The target was a prophage protein.

Target sequence: MTGNIHDKYEGLCLAPDSFANNIHNLLCAVVVLQMSDNDAIKRTGDEVLEFARCYAEAAAEKELTS

Starting minibinder sequence: SRKLTKKLTKEAKKLGKELKKELGAEKAQVFIGIKKGRVMVIVALDKGNTLIIVVAKATKKEATYFVAGAKVSKKIEKQIKKIKKLMKEIIKAQ

Co-folded model of the target and the binder:
């Protein structure tokens, strides 16, 4: 039986532009954070990358089901 | 929980608007990520040739924030503290 464990971000974009622009800005944010000398900031970059992946996955699933 | 998410949404929108104004950005985009035991608010600000990133994040253990590309005022720090509190409340309600 499947357990409903929410290990992935469910996200909202509150001031959306196009999907492509939203992903671009998220990935740019990831690059900036991951280039930091601070390990905590680098790890935050990893977390933003995971959010971006979940955000894109949700969009891709909608395209497949339309 | 829907009530708390709506409150966080309102405060995150307000933060994005105030950051855009204070930092003179051309655009601000605000994202909220929620999962079990973790909440994150991301503000991406486009100032032409410069991208400014604000991330506030919380777990059961801690809430913190980071700013890349600019410094923020005490007013903004107070707004972020409100958001950190709401993020912790959301985690508690899970």
């Amino acid at each position: 039986m499947t357990g409903n464990i929410h290990d992935k971000y469910e996200g909202l974009c509150l001031a959306p532009d196009s999907f492509a622009n939203n992903i671009h800005n998220l990935l740019c944010a990831v690059v900036v954070l991951q280039m930091s000398d601070n390990d905590a900031i680098k790890r935050t970059g990893d977390e933003v990358l995971e959010f971006a992946r979940c955000y894109a996955e949700a969009a891709a699933e909608k395209e497949l089901t339309s | 929980s829907r009530k708390l998410t709506k409150k966080l949404t309102k405060e995150a929108k307000k933060l994005g608007k105030e950051l855009k104004k204070e930092l003179g950005a051309e655009k601000a985009q605000v994202f909220i990520g929620i999962k079990k035991g973790r909440v994150m608010v991301i503000v991406a600000l486009d100032k032409g040739n410069t991208l400014i990133i604000v991330v506030a994040k919380a777990t059961k253990k801690e809430a913190t924030y980071f700013v890349a590309g600019a410094k923020v005022s005490k007013k903004i720090e107070k707004q972020i503290k409100k958001i950190k509190k709401l993020m912790k409340e959301i985690i508690k309600a899970q």

Nothing was measured in the laboratory, so all structures and outcomes here are computed predictions.

The first candidate carried Val55His in the binder's third strand, where valine rested against target Thr44. It ranked worse than the starting design and could not be placed reliably on the target. A larger, polar ring probably fitted poorly where a compact hydrophobic group had been.

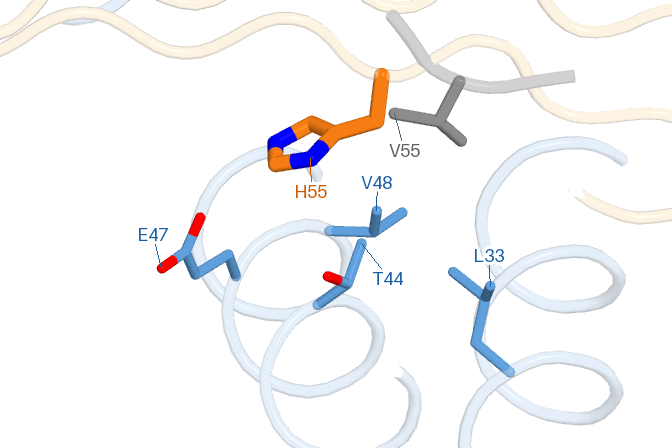
Val55His is shown with target Leu33, Thr44, Glu47 and Val48, with the old side chain gray, the new one orange and target residues blue. Only one of the repeated predictions is pictured each time, with dashes for its possible hydrogen bonds; the description keeps to bonds found in a majority of the models.

On the same strand, Ile53Val shortened a side chain that touched target Ala29 and Leu33. The substitution was predicted to be beneficial, and this candidate became the parent for subsequent changes. Valine kept both contacts and added target Val32, while binder Leu51 also reached Val32 and binder Val55 reached Leu33. Removing one carbon may have let the strand settle closer to the target helix.

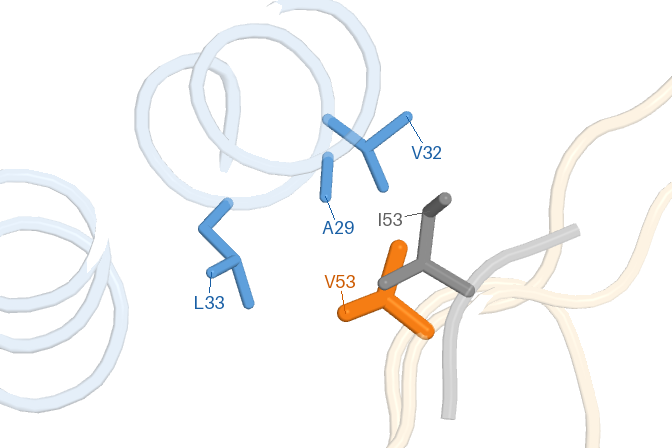
Ile53Val is shown with target Ala29, Val32 and Leu33.

Ile42Trp replaced a second-strand residue lying against target Val48 and Phe51. This candidate scored far below the parent, with no dependable binding arrangement. The indole was probably too bulky for the space between sheet and helix.

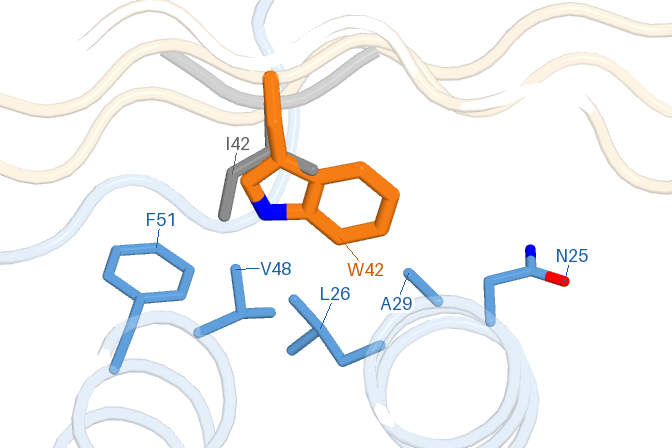
Ile42Trp appears beside target Asn25, Leu26, Ala29, Val48 and Phe51.

Next came Lys57Phe in the third strand, where lysine formed a hydrogen bond to target Thr44 and a salt bridge with target Glu47. It ranked far worse, and its position on the target was uncertain. A phenyl ring can supply neither polar interaction, which likely contributed.

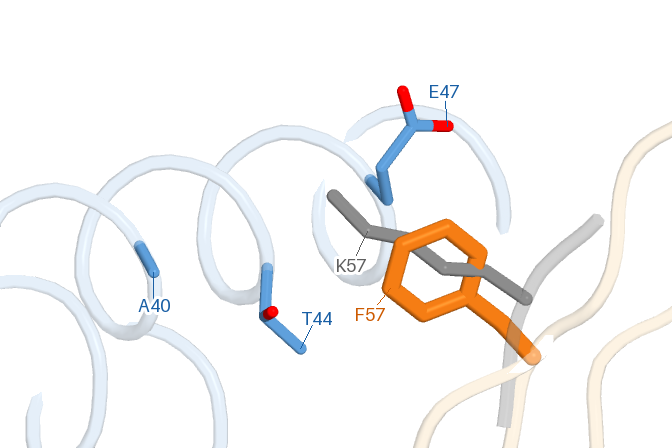
Lys57Phe is drawn with target Ala40, Thr44 and Glu47.

Lys57Tyr changed the same partner of target Thr44 and Glu47 and was predicted to be deleterious. Tyrosine lay against Glu47 but made neither of lysine's polar bonds. Among other rearrangements, binder Leu51 and Val53 lost target Val32. The hydroxyl may have made this ring more tolerable than phenylalanine, but both results suggested a preference for a flexible, positive side chain.

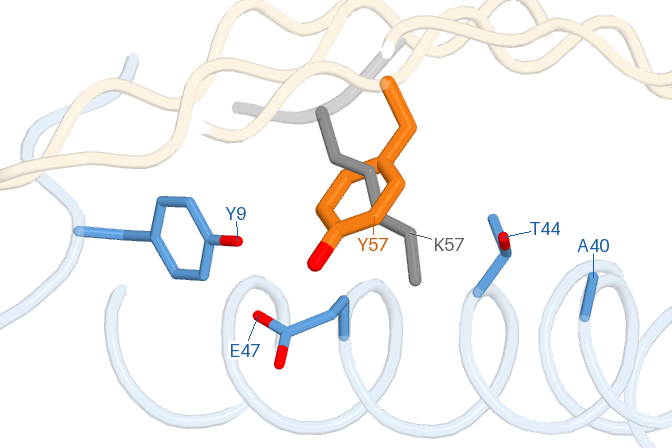
Lys57Tyr is drawn with target Tyr9, Ala40, Thr44 and Glu47.

In the first strand, Lys27Glu reversed the charge of a residue paired with target Asp17. The candidate ranked level with the parent and was not kept. Glutamate found no stable partner, while binder Ile34 gained a backbone hydrogen bond to target Lys8. The salt bridge apparently contributed little, as is common for ion pairs exposed to water.

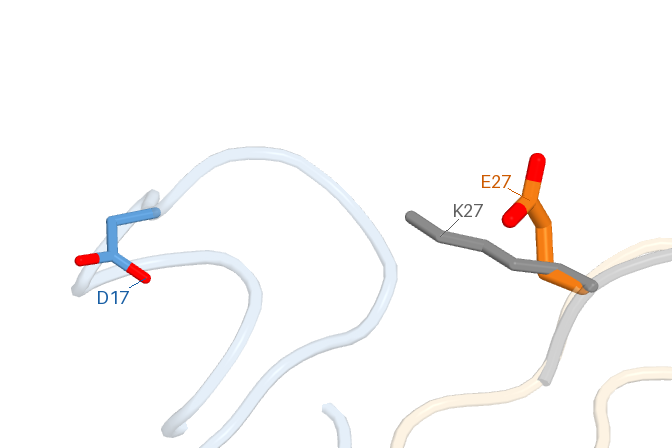
Lys27Glu is shown beside target Asp17.

Val53Phe put an aromatic ring where the parent's valine met target Ala29, Val32 and Leu33. It scored below the parent. Phenylalanine touched the same residues, but binder Leu51 and Val55 lost their contacts with Val32 and Leu33, despite gains elsewhere. With valine ahead of both isoleucine and phenylalanine, a small side chain seemed to let its neighbours pack best.

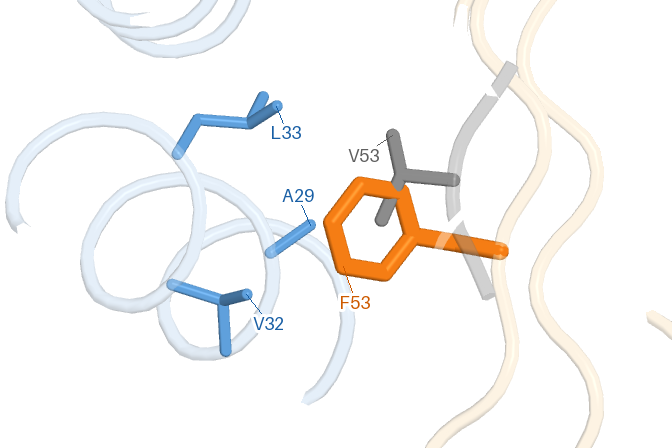
Val53Phe appears with target Ala29, Val32 and Leu33.

Lys27Asp placed a shorter acid at the position that paired with target Asp17. The effect was predicted to be neutral, and lysine stayed. Aspartate made no lasting contact, and the binder shifted, bringing its Lys13 and Val30 against target Leu12. Again the ion pair looked dispensable, although the new contacts may have compensated.

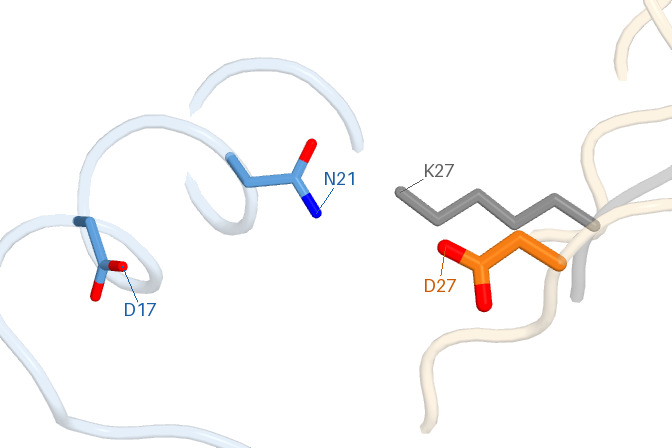
Lys27Asp is shown with target Asp17 and Asn21.

Phe31Ile exchanged a first-strand ring that contacted target Cys13, Asn22, Leu26 and Phe51. The candidate ranked far worse, and no convincing complex emerged. Hydrophobicity alone seemed insufficient, perhaps because a shorter, branched side chain could not span these residues.

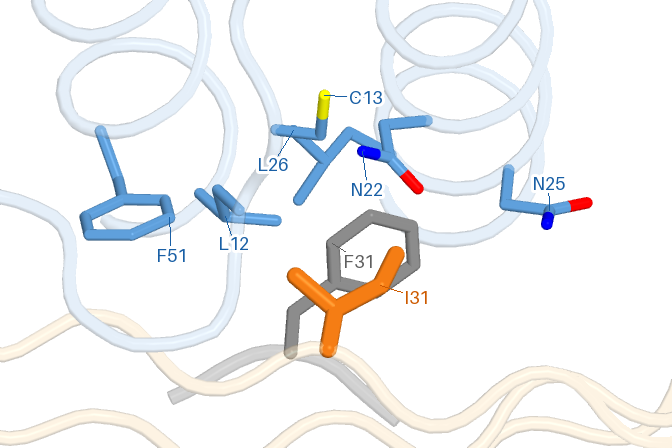
Phe31Ile is drawn among target Leu12, Cys13, Asn22, Asn25, Leu26 and Phe51.

Phe31Thr put a small, polar residue in place of the same ring. It scored far below the parent and also lacked a reliable placement. Threonine presumably shared isoleucine's limited reach while offering even less nonpolar surface to target Leu26 and Phe51.

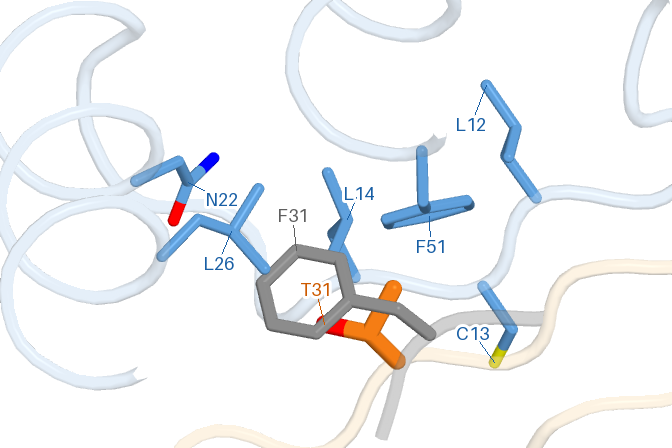
Phe31Thr is drawn among target Leu12, Cys13, Leu14, Asn22, Leu26 and Phe51.

Phe31Trp enlarged the ring facing target Cys13, Asn22, Leu26 and Phe51. This candidate ranked better and became the parent, now carrying Val53 and Trp31. Tryptophan retained those partners and added target Asn25 and Tyr55. Binder Ile42 and Val55 also gained target Leu26 and Val48, respectively. The broad indole probably filled a space that phenylalanine had only partly occupied and the smaller residues had left open.

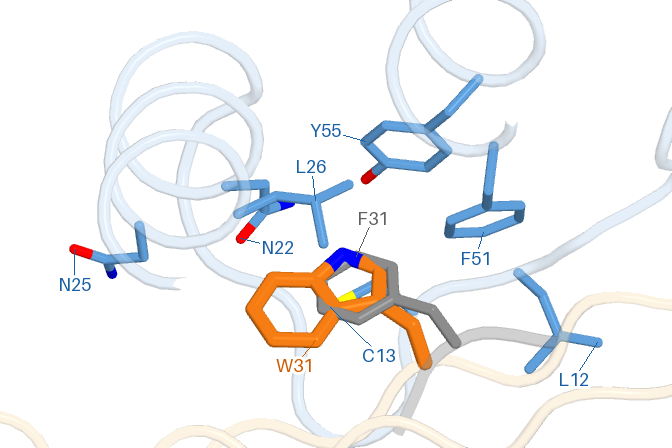
Phe31Trp is drawn among target Leu12, Cys13, Asn22, Asn25, Leu26, Phe51 and Tyr55.

In the fourth strand, Phe66Val replaced a ring that covered target Ala40, Ile41 and Thr44. It was predicted to be neutral, leaving the parent unchanged. Valine held Ile41 and Thr44 but not Ala40, and contacts around the binder's first helix and strand were reshuffled. A modest hydrophobic group appeared to be enough here.

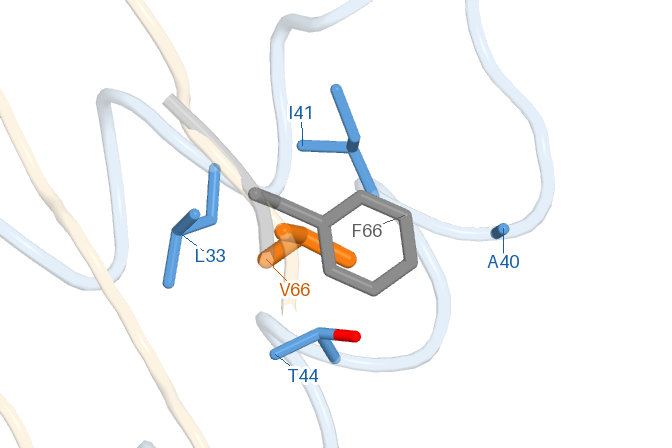
Phe66Val is shown with target Leu33, Ala40, Ile41 and Thr44.

Ala12Lys introduced a long, charged side chain into the first helix, where alanine only grazed target Leu14. The candidate ranked far worse. Lysine lay against target Glu10 and the binder moved, losing the backbone hydrogen bond from its Val30 to Leu14, the contact of its Thr9 with Leu14, and the salt bridge to target Asp17. Alanine's small size may have been what allowed this target loop to sit close.

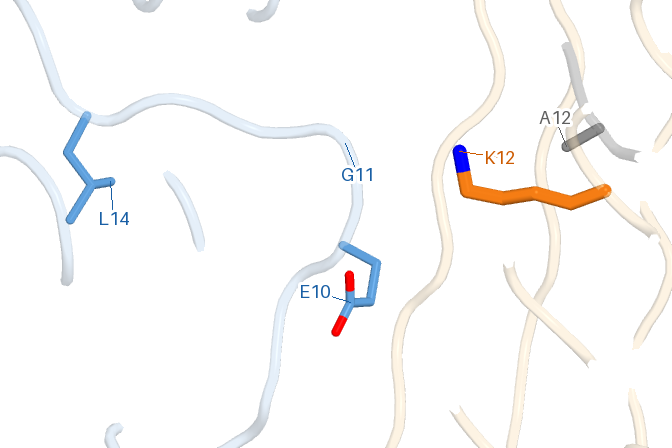
Ala12Lys appears with target Glu10, Gly11 and Leu14.

Arg38Ala truncated a second-strand residue that made only marginal contact with target Tyr9 and Glu47. The substitution was predicted to be deleterious. Alanine still brushed Tyr9, and the small change in contacts did not explain the result. Longer-range attraction between arginine and Glu47 may have mattered.

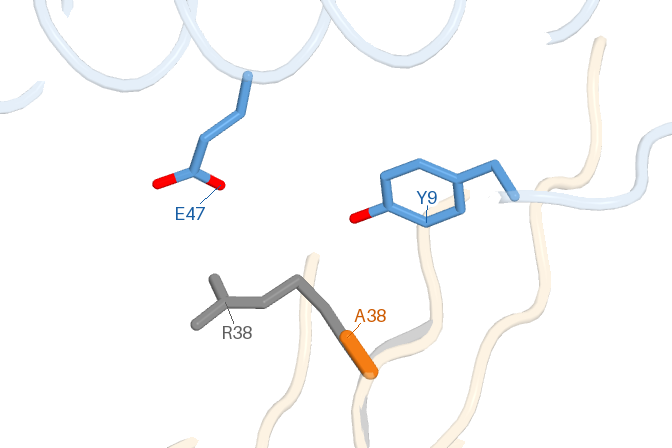
Arg38Ala is shown beside target Tyr9 and Glu47.

Further along that strand, Met40Ile altered a residue nestled among target Tyr9, Glu47, Val48 and Phe51. It scored about even with the parent and was not carried forward. Isoleucine kept only Tyr9 and Glu47, and the backbone hydrogen bond between binder Lys36 and target His6 disappeared. Why these losses cost so little was unclear, though isoleucine's preference for strands may have offset them.

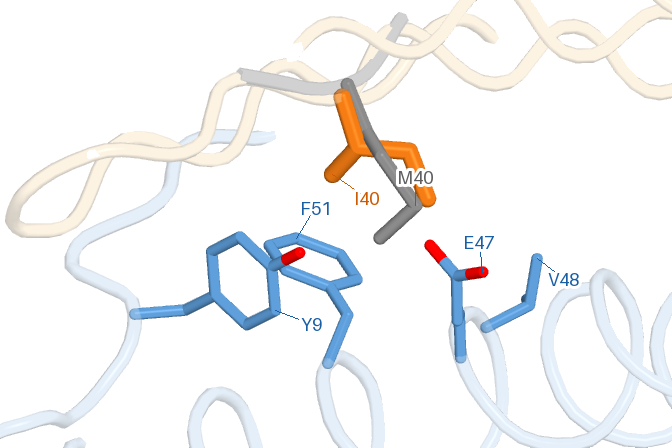
Met40Ile is drawn with target Tyr9, Glu47, Val48 and Phe51.

Ala44Ile, also in the second strand, enlarged a residue that had no consistent contact with the target. The candidate scored above the parent and replaced it. Isoleucine reached target Asn25, Leu26 and Ala29, probably filling a gap against that helix. This apparently outweighed the losses, as binder Trp31 gave up Asn25, Ile42 gave up Leu26, and Lys27 lost its salt bridge.

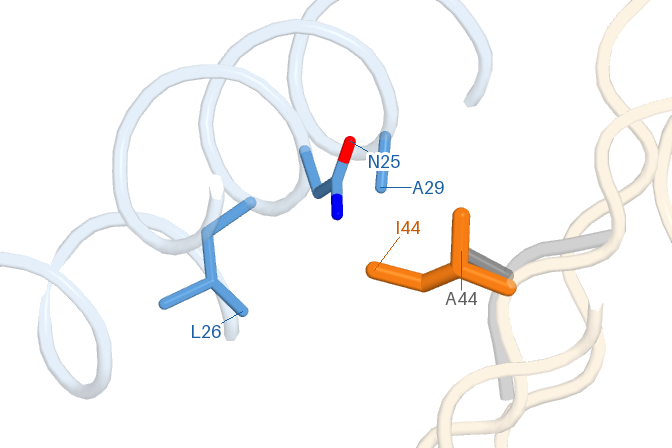
Ala44Ile appears with target Asn25, Leu26 and Ala29.

Phe66Val was then tried in this parent, where phenylalanine still lay over target Ala40, Ile41 and Thr44. The ranking was essentially unchanged, and phenylalanine was retained. Valine again touched only Ile41 and Thr44, suggesting that the Ala40 contact added little in either background.

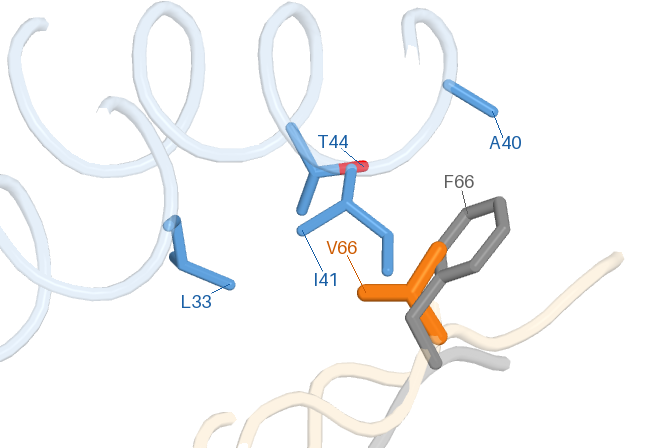
Phe66Val is drawn beside target Leu33, Ala40, Ile41 and Thr44.

The best design of the series combined Ile53Val, Phe31Trp and Ala44Ile. It ranked far better than the starting design, and its interface was predicted with confidence.

Final sequence: SRKLTKKLTKEAKKLGKELKKELGAEKAQVWIGIKKGRVMVIVILDKGNTLIVVVAKATKKEATYFVAGAKVSKKIEKQIKKIKKLMKEIIKAQ

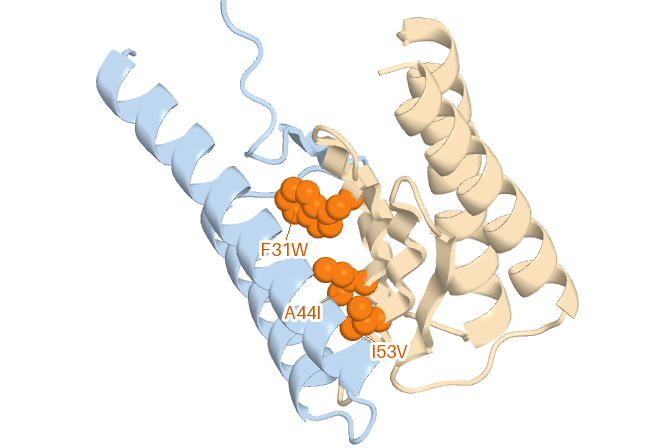
The whole final complex is shown with the target pale blue, the binder pale orange and the side chains that differ from the start as orange spheres.

Against this target, the predictions favored a sheet whose hydrophobic side chains were sized to fit the target's helices. Binder position 31 called for a large aromatic, with tryptophan the best of those tried, against target Cys13, Leu26, Phe51 and Tyr55. Position 44 did better with isoleucine than alanine, whereas position 53 preferred the smaller valine against target Ala29, Val32 and Leu33. Compact aliphatic residues suited positions 42 and 55. Near target Glu47, the favored binder residues were the positively charged Lys57 and Arg38. Along the sheet's edge, binder Val30, Ile32 and Ile34 made backbone hydrogen bonds to target Leu14, Leu12 and Glu10, a pairing that a small residue at binder position 12 probably helped preserve.

Binder position 27 tolerated charge reversal, and positions 40 and 66 accepted isoleucine and valine, respectively. The predictions argued against smaller, nonaromatic residues at 31, rings at 42, 53, 55 or 57, trimming Arg38 to alanine, and a long, charged side chain at 12.